A minibinder on the surface of XisI

The binder covers a mixed surface on the XisI protein from Cyanophyceae. One part is a helix bearing greasy side chains among arginines and glutamines. The other is a polar, largely acidic stretch running from a strand through a loop into another helix.

Target sequence: MDRLEHYRESIKKFLKQYADSNQNSDISVQLVCDTENDRYLLLDIGWQNSRRVHDCIFHFDIIDGKIWLQENNTDLEIDEYLEEMGISPKEISLCAQVFRLRRVIVKQM

Starting binder, 81 residues: GEDFLSKYYSKERLFRLVKQLVREEMKKQMKENGFSKEKREIVKERFKLISEAIAKMKINTVEDLIAEFVKNAKELLEEVK

Modelled complex:
């Protein structure tokens, strides 16, 4: 299995495991995989306390052979899960604005 | 810098992002300092309570949010160490 296919399988496995562990009667946790364009999303869709819930939980893209974490709306430590599948945190890209924020935090700590 | 992100991110999203980034640095420092599994669990549980307390504060800038999280994170790591 080449590296790109490994990324695809790992992201899908992670998202499916999360979805299976987080289902409930009021909120549908839906996995959306577009393998043609390498867009992988997990969505919360439903109704809670008479409010419409339509939220992106996770959004991964693979762009030019690199994993981009576009959205993580959880407190989950996804770096640990992906590392167990052989994907180091160094292989996950963040946009420049988020990367600069990380640098500020690291410097202060 | 940080004001740029506050322009494009909601306060709730920015809060989660700062919390996650601080938590990642705390995990790195615990690894570097050889924290036991028991100590790592204590830090994890107490940081959750700290995060909840910070969420109730009236913090108006991302810069102040970072400062509050970092202050508490450093104090927690030193206390458990």
């Amino acid at each position: 299995m080449d590296r790109l296919e490994h990324y695809r399988e790992s992201i899908k496995k992670f998202l499916k495991q999360y979805a299976d562990s987080n289902q409930n009667s009021d909120i549908s946790v839906q996995l959306v995989c577009d393998t043609e364009n390498d867009r992988y999303l997990l969505l919360d869709i439903g109704w809670q306390n008479s409010r419409r819930v339509h939220d992106c939980i996770f959004h991964f893209d693979i762009i030019d052979g690199k994993i981009w974490l576009q959205e993580n709306n959880t407190d989950l430590e996804i770096d640990e899960y992906l590392e167990e599948m052989g994907i180091s945190p160094k292989e996950i890209s963040l946009c420049a604005q988020v990367f600069r924020l990380r640098r500020v935090i690291v410097k202060q700590m | 810098g940080e004001d740029f992100l506050s322009k494009y991110y909601s306060k709730e999203r920015l809060f989660r992002l700062v919390k996650q980034l601080v938590r990642e640095e705390m995990k790195k420092q615990m690894k570097e300092n050889g924290f036991s599994k028991e100590k790592r669990e204590i830090v994890k549980e107490r940081f959750k309570l700290i995060s909840e307390a910070i969420a109730k504060m009236k913090i108006n800038t991302v810069e102040d949010l970072i400062a509050e999280f970092v202050k508490n994170a450093k104090e927690l790591l030193e206390e458990v160490k």

At the outset, the binder's long second helix spans both parts, from target Glu71 to Met109, while its first and fourth helices flank the greasy patch. All structures here are computed, and so is every verdict on whether binding rises, falls or holds. Substitutions are always in the binder, and each candidate is built on and compared with the template, the best design up to that point.

1. With tyrosine in place of Phe4 and arginine in place of Gln29, predicted binding is essentially unchanged. In the first helix, the ring moves from target Gln97 to target Arg100, where its new hydroxyl allows a hydrogen bond. In the second, Arg29 hydrogen-bonds to the backbone of target Val106 and Met109, whereas glutamine only brushed Met109. The added bonds bring no clear advantage, and neither substitution is kept.

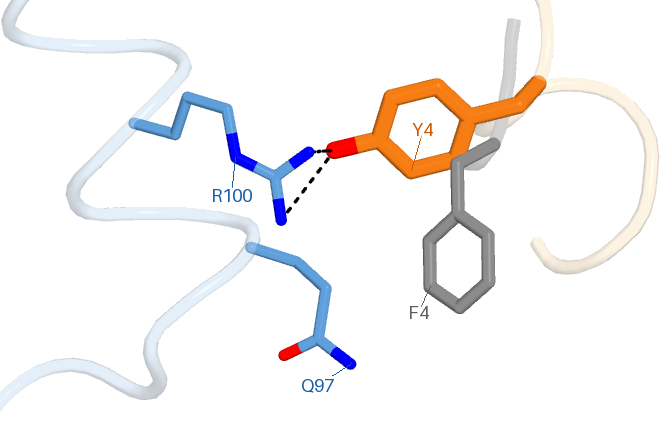
Tyrosine in place of Phe4 near target Gln97 and Arg100, with the old side chain gray, the new one orange and target residues blue, as in all close-ups. Throughout, dashed lines are the polar contacts of just the one model drawn; only those that persist from model to model count as bonds in the text.

2. Aspartate in place of Glu24 and phenylalanine in place of Glu25 have a neutral predicted effect. Phe25 lies against target Val106 and Met109, as the glutamate did. Asp24 exchanges a faint contact with target Arg102 for a position near the like-charged target Asp79. Possible repulsion there may be offset by new hydrogen bonds from binder Gln20 to the target backbone. The template stands.

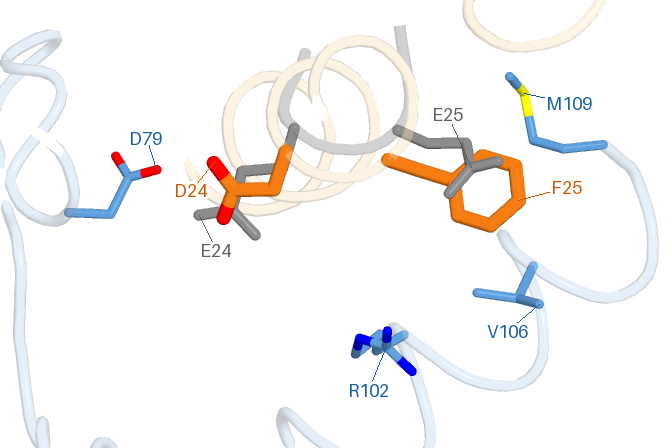
Aspartate in place of Glu24 and phenylalanine in place of Glu25, with target Asp79, Arg102, Val106 and Met109.

3. A candidate with glutamine in place of Arg13 and tyrosine in place of Arg16 underperforms in silico. Arg13 formed a salt bridge with target Glu71, and Arg16 hydrogen-bonded to target Asn73. Neither replacement finds a lasting partner, and the binder shifts on the target. This end of the second helix probably needs some hold on the polar stretch, though the two substitutions cannot be judged separately. Both are dropped.

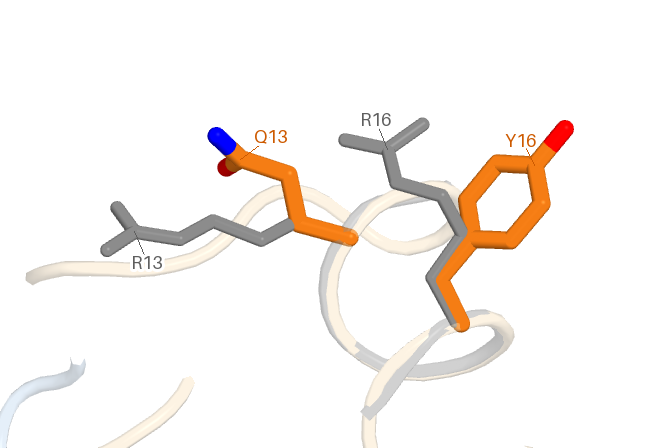
Glutamine in place of Arg13 and tyrosine in place of Arg16, with the old binder superposed on the new pose and no target residue near enough to draw.

4. Leucine in place of Glu2 and glutamine in place of Arg40 leave predicted binding about level. Leu2 settles against target Val104, which the glutamate only grazed, while position 40, in the third helix, has no steady target contact in either form. The extra hydrophobic contact seems to count for little, and the template is retained.

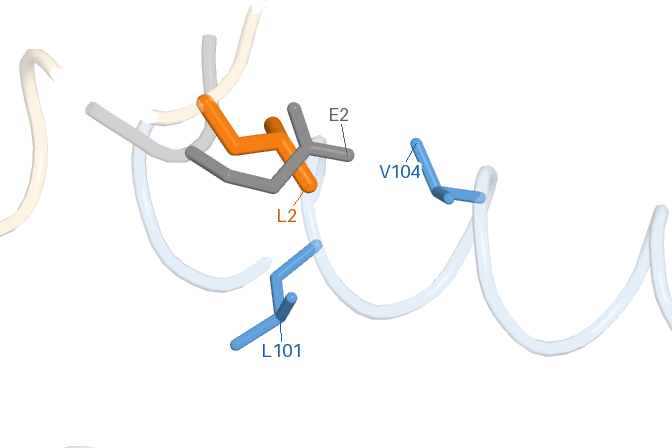
Leucine in place of Glu2, with target Leu101 and Val104.

5. Arginine in place of Gln20, with aspartate in place of Glu24, gives neither a predicted gain nor a loss. Arg20 reaches target Asn72 and hydrogen-bonds to its backbone, where the template's glutamine has no steady partner. Asp24 again sits near target Asp79, so a favorable bond and a charge conflict may cancel. Neither is adopted.

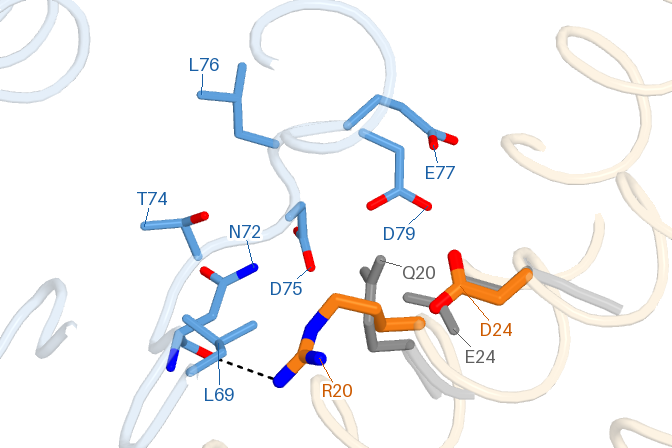
Arginine in place of Gln20 and aspartate in place of Glu24, with target residues including Asn72, Thr74, Asp75 and Asp79.

6. Asparagine in place of Ile66 and histidine in place of Val70 cause a large predicted loss. In the fourth helix, Ile66 covered target Leu101 and Ile105, and Val70 met target Gln108 and Met109. The candidate has no reliable modelled placement, so its contacts cannot be read. Polar groups are costly to bury against greasy ones, which is a plausible cause. The pair is discarded.

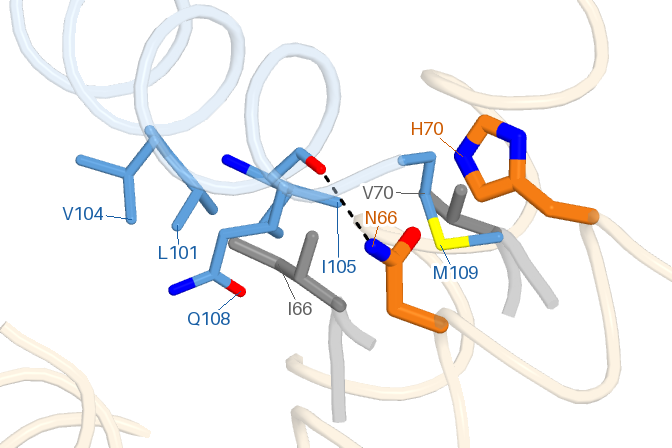
Asparagine in place of Ile66 and histidine in place of Val70, with target Leu101, Val104, Ile105, Gln108 and Met109.

7. For glutamate in place of Arg23 and isoleucine in place of Glu25, the predicted effect is negative. Ile25 adds target Ile105 to the existing contacts with Val106 and Met109. Glu23, however, loses the arginine's light touch on target Asp75, Leu76 and Glu77, and the binder changes position. Reversing a charge beside this acidic loop may be responsible, but it is not tested alone. The template stays.

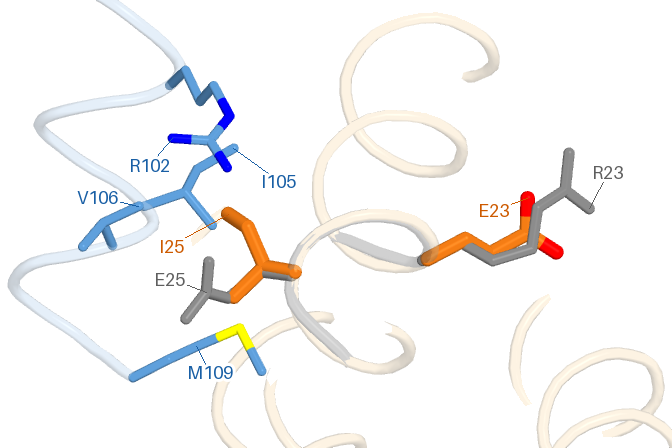
Glutamate in place of Arg23 and isoleucine in place of Glu25, with the old binder superposed on the new pose and target Arg102, Ile105, Val106 and Met109.

8. Phenylalanine in place of Lys19 outperforms the template in silico. The lysine's salt bridge with target Asp75 disappears, and the ring hardly reaches that residue, so local contacts do not explain the result. Elsewhere, binder Phe4 meets target Arg100, binder Arg13 leans on target Glu71, and binder Gln20 bonds to the backbone of target Asn72, suggesting an indirect benefit. This candidate becomes the template.

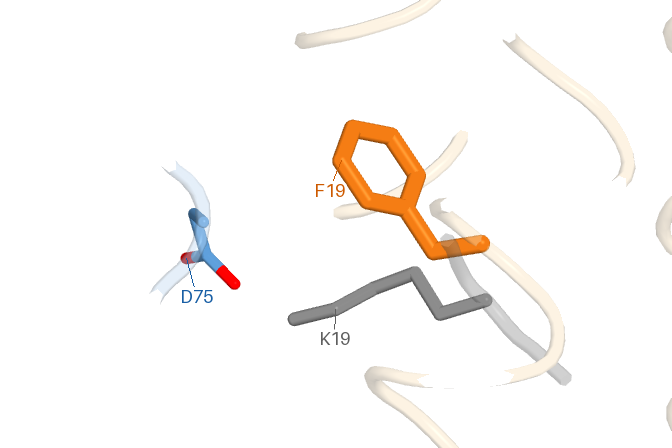
Phenylalanine in place of Lys19, with target Asp75.

9. Predicted binding is stronger with asparagine in place of Glu25 and valine in place of Ile66. Both side chains are shorter: Asn25 keeps target Met109 but lets go of Val106, and Val66 keeps target Ile105 but lets go of Leu101. Binder Val22 now reaches target Met109, although binder Phe4 and Ala73 lose contacts. Smaller residues may let the helices settle more comfortably, but the contacts give no clear explanation. Both substitutions carry forward.

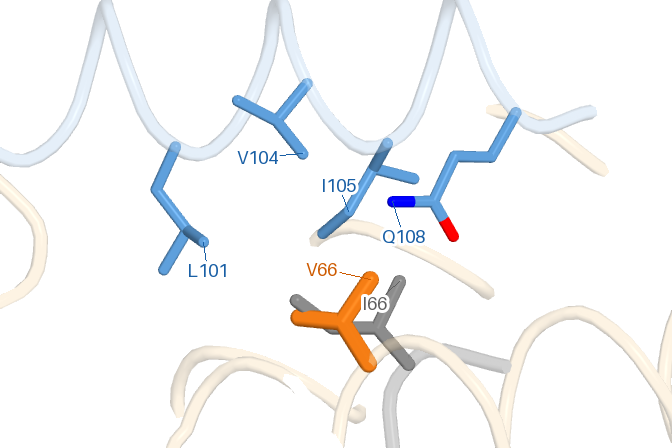
Valine in place of Ile66, with target Leu101, Val104, Ile105 and Gln108.

10. Methionine in place of Asn25 and glutamine in place of Ala67 weaken predicted binding. Met25 extends to target Val106 as well as Met109, while position 67 still only skims target Gln108. Meanwhile binder Leu17 parts from target Leu101, and binder Val22 from target Met109. The added bulk may disturb neighboring packing, and neither substitution is kept.

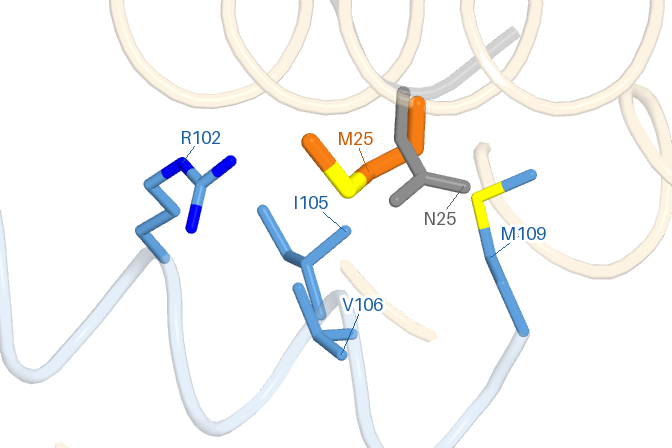
Methionine in place of Asn25, with target Arg102, Ile105, Val106 and Met109.

11. Tyrosine in place of Phe4, now with leucine in place of Arg16, yields a predicted gain. Tyr4 keeps the ring against target Gln97, hydrogen-bonds to its backbone and also meets target Arg100. Leu16 gives up the arginine's salt bridge to target Glu71 and hydrogen bond to Asn73, but rests on target Asn73 and Thr74. Binder Arg13 gains a bond to the backbone of target Asn72, and binder Lys44 a salt bridge with target Glu80. Close fit can apparently serve instead of charge at position 16, though the credit belongs to the pair. Both enter the template.

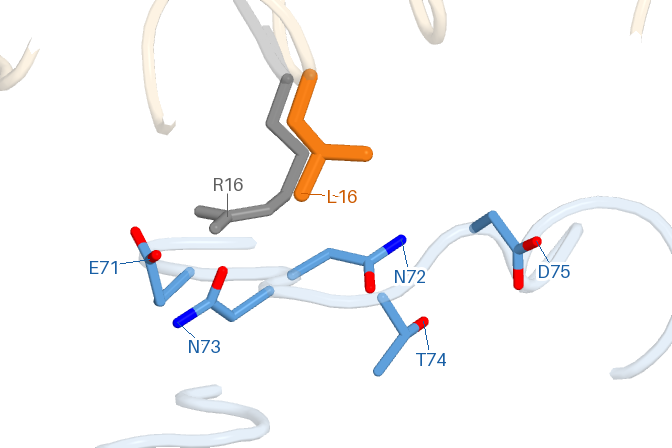
Leucine in place of Arg16, with target Glu71, Asn72, Asn73, Thr74 and Asp75.

12. With glycine in place of Leu5 and tyrosine in place of Asn25, predicted binding is much weaker. Tyr25 meets target Val106 and Met109, as the asparagine does in this template. Glycine has no side chain to replace the leucine's contacts with target Gln97 and Leu101, and neighboring binder Tyr4 loses part of its hold. Since glycine also tends to destabilize helices, it is the likelier cause, though bulk at position 25 may contribute. The template is unchanged.

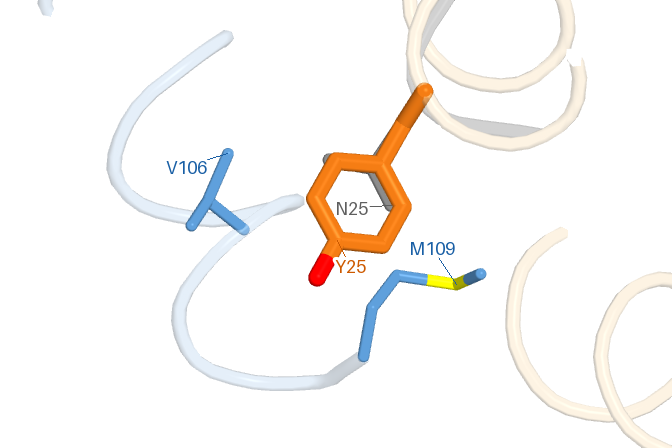
Tyrosine in place of Asn25, with target Val106 and Met109.

13. The predicted effect of serine in place of Gly1 and arginine in place of Gln29 is positive. Ser1, like the glycine, is only marginally in touch with target Arg100. Arg29 turns a glancing contact with target Met109 into close packing and a backbone hydrogen bond, while binder Ala73 takes over from Val22 against that methionine. The arginine is the more visible change, but it brought no net benefit in candidate 1, so context or the serine may matter. Both are adopted.

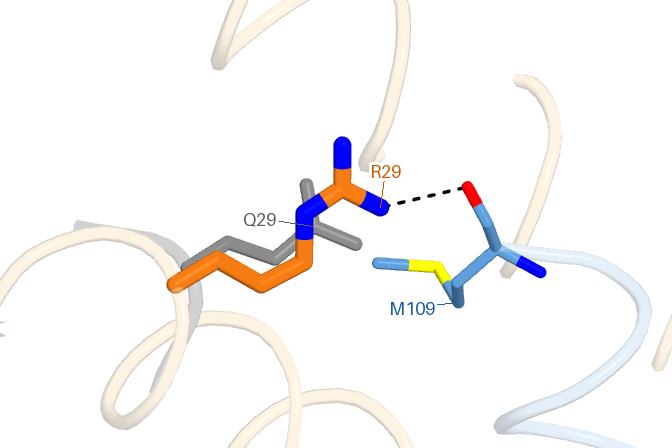
Arginine in place of Gln29, with target Met109.

14. Threonine in place of Gln20 produces a predicted loss. In this template the glutamine hydrogen-bonds to the backbone of target Asn72 and Thr74, whereas threonine merely brushes target Thr74 and Asp75. The short, branched side chain probably cannot bring its polar group within reach. Gln20 remains.

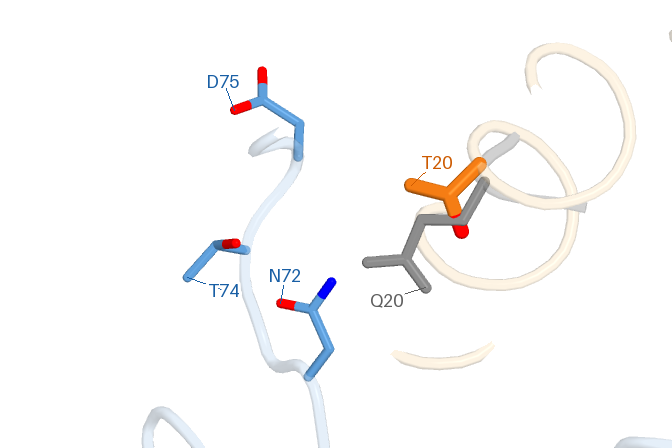
Threonine in place of Gln20, with target Asn72, Thr74 and Asp75.

15. Asparagine in place of Gln20 and threonine in place of Lys44 perform on a par with the template in silico. Asn20 keeps the bond to the backbone of target Thr74, which suggests that an amide can do the job even when shortened. Thr44 forfeits the lysine's salt bridges with target Glu77 and Glu80, and binder Glu24 loses its own with target Arg102, at no evident net cost. The template stands.

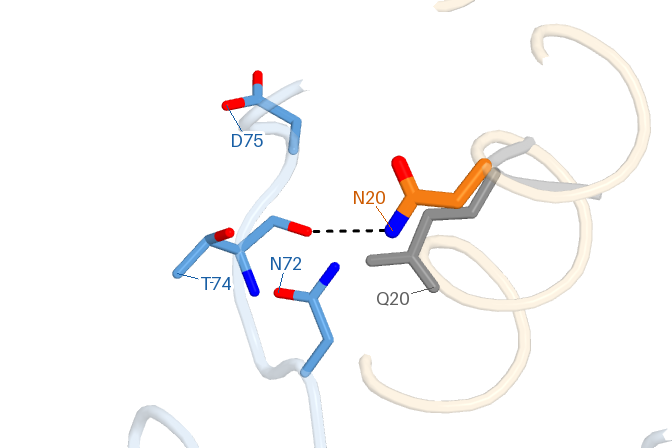
Asparagine in place of Gln20, with target Asn72, Thr74 and Asp75.

16. Leucine in place of Glu2 and isoleucine in place of Leu21 have a strongly negative predicted effect. Leu2 still touches target Leu101 and Val104 but lacks the salt bridge that the glutamate now makes with target Arg100. Ile21 keeps target Leu101, Arg102 and Ile105 but loses Val98, and binder Leu17 comes away from target Leu101. Leu2 was tolerated in candidate 4, so isoleucine's branching near the backbone is suspect, although the lost salt bridge could also matter. Neither is kept.

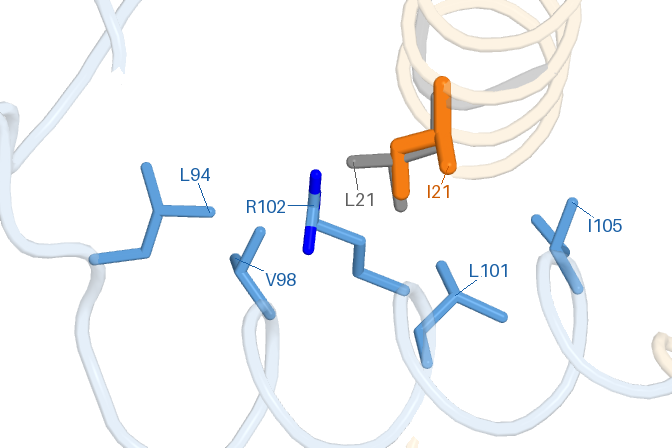
Isoleucine in place of Leu21, with target Leu94, Val98, Leu101, Arg102 and Ile105.

The best design overall is candidate 13, which carries Ser1, Tyr4, Leu16, Phe19, Asn25, Arg29 and Val66. It far outperforms the starting binder in silico, and its interface is modelled with confidence.

Final sequence: SEDYLSKYYSKERLFLLVFQLVRENMKKRMKENGFSKEKREIVKERFKLISEAIAKMKINTVEDLVAEFVKNAKELLEEVK

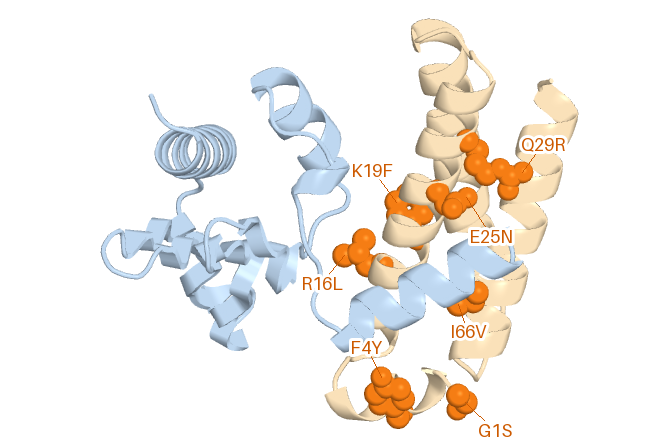
The whole final complex, with the target pale blue, the binder pale orange and side chains that differ from the start as orange spheres.

On this target, the predictions favor a closely fitted aliphatic core. Binder Leu5, Leu17, Leu21, Val22 and Val66 cover target Val98, Leu101 and Ile105, and binder Val70 and Ala73 lie against target Met109. At the edges, the favored design has tyrosine at 4 against target Gln97 and Arg100, and a compact asparagine at 25 and arginine at 29 against target Met109.

Along the polar stretch, the predictions favor an amide at binder position 20 that reaches the loop backbone, leucine at 16 and phenylalanine rather than lysine at 19. Binder Arg13, Arg23 and Lys27 supply positive charge beside the target's acidic residues, though the salt bridges from positions 19 and 44 appear dispensable.

The predictions disfavor threonine at binder position 20. Less certainly, because these come in pairs, they warn against glycine at 5, isoleucine at 21, glutamate at 23, enlarging Asn25, polar residues at 66 and 70, and giving up the contacts of 13 and 16 together.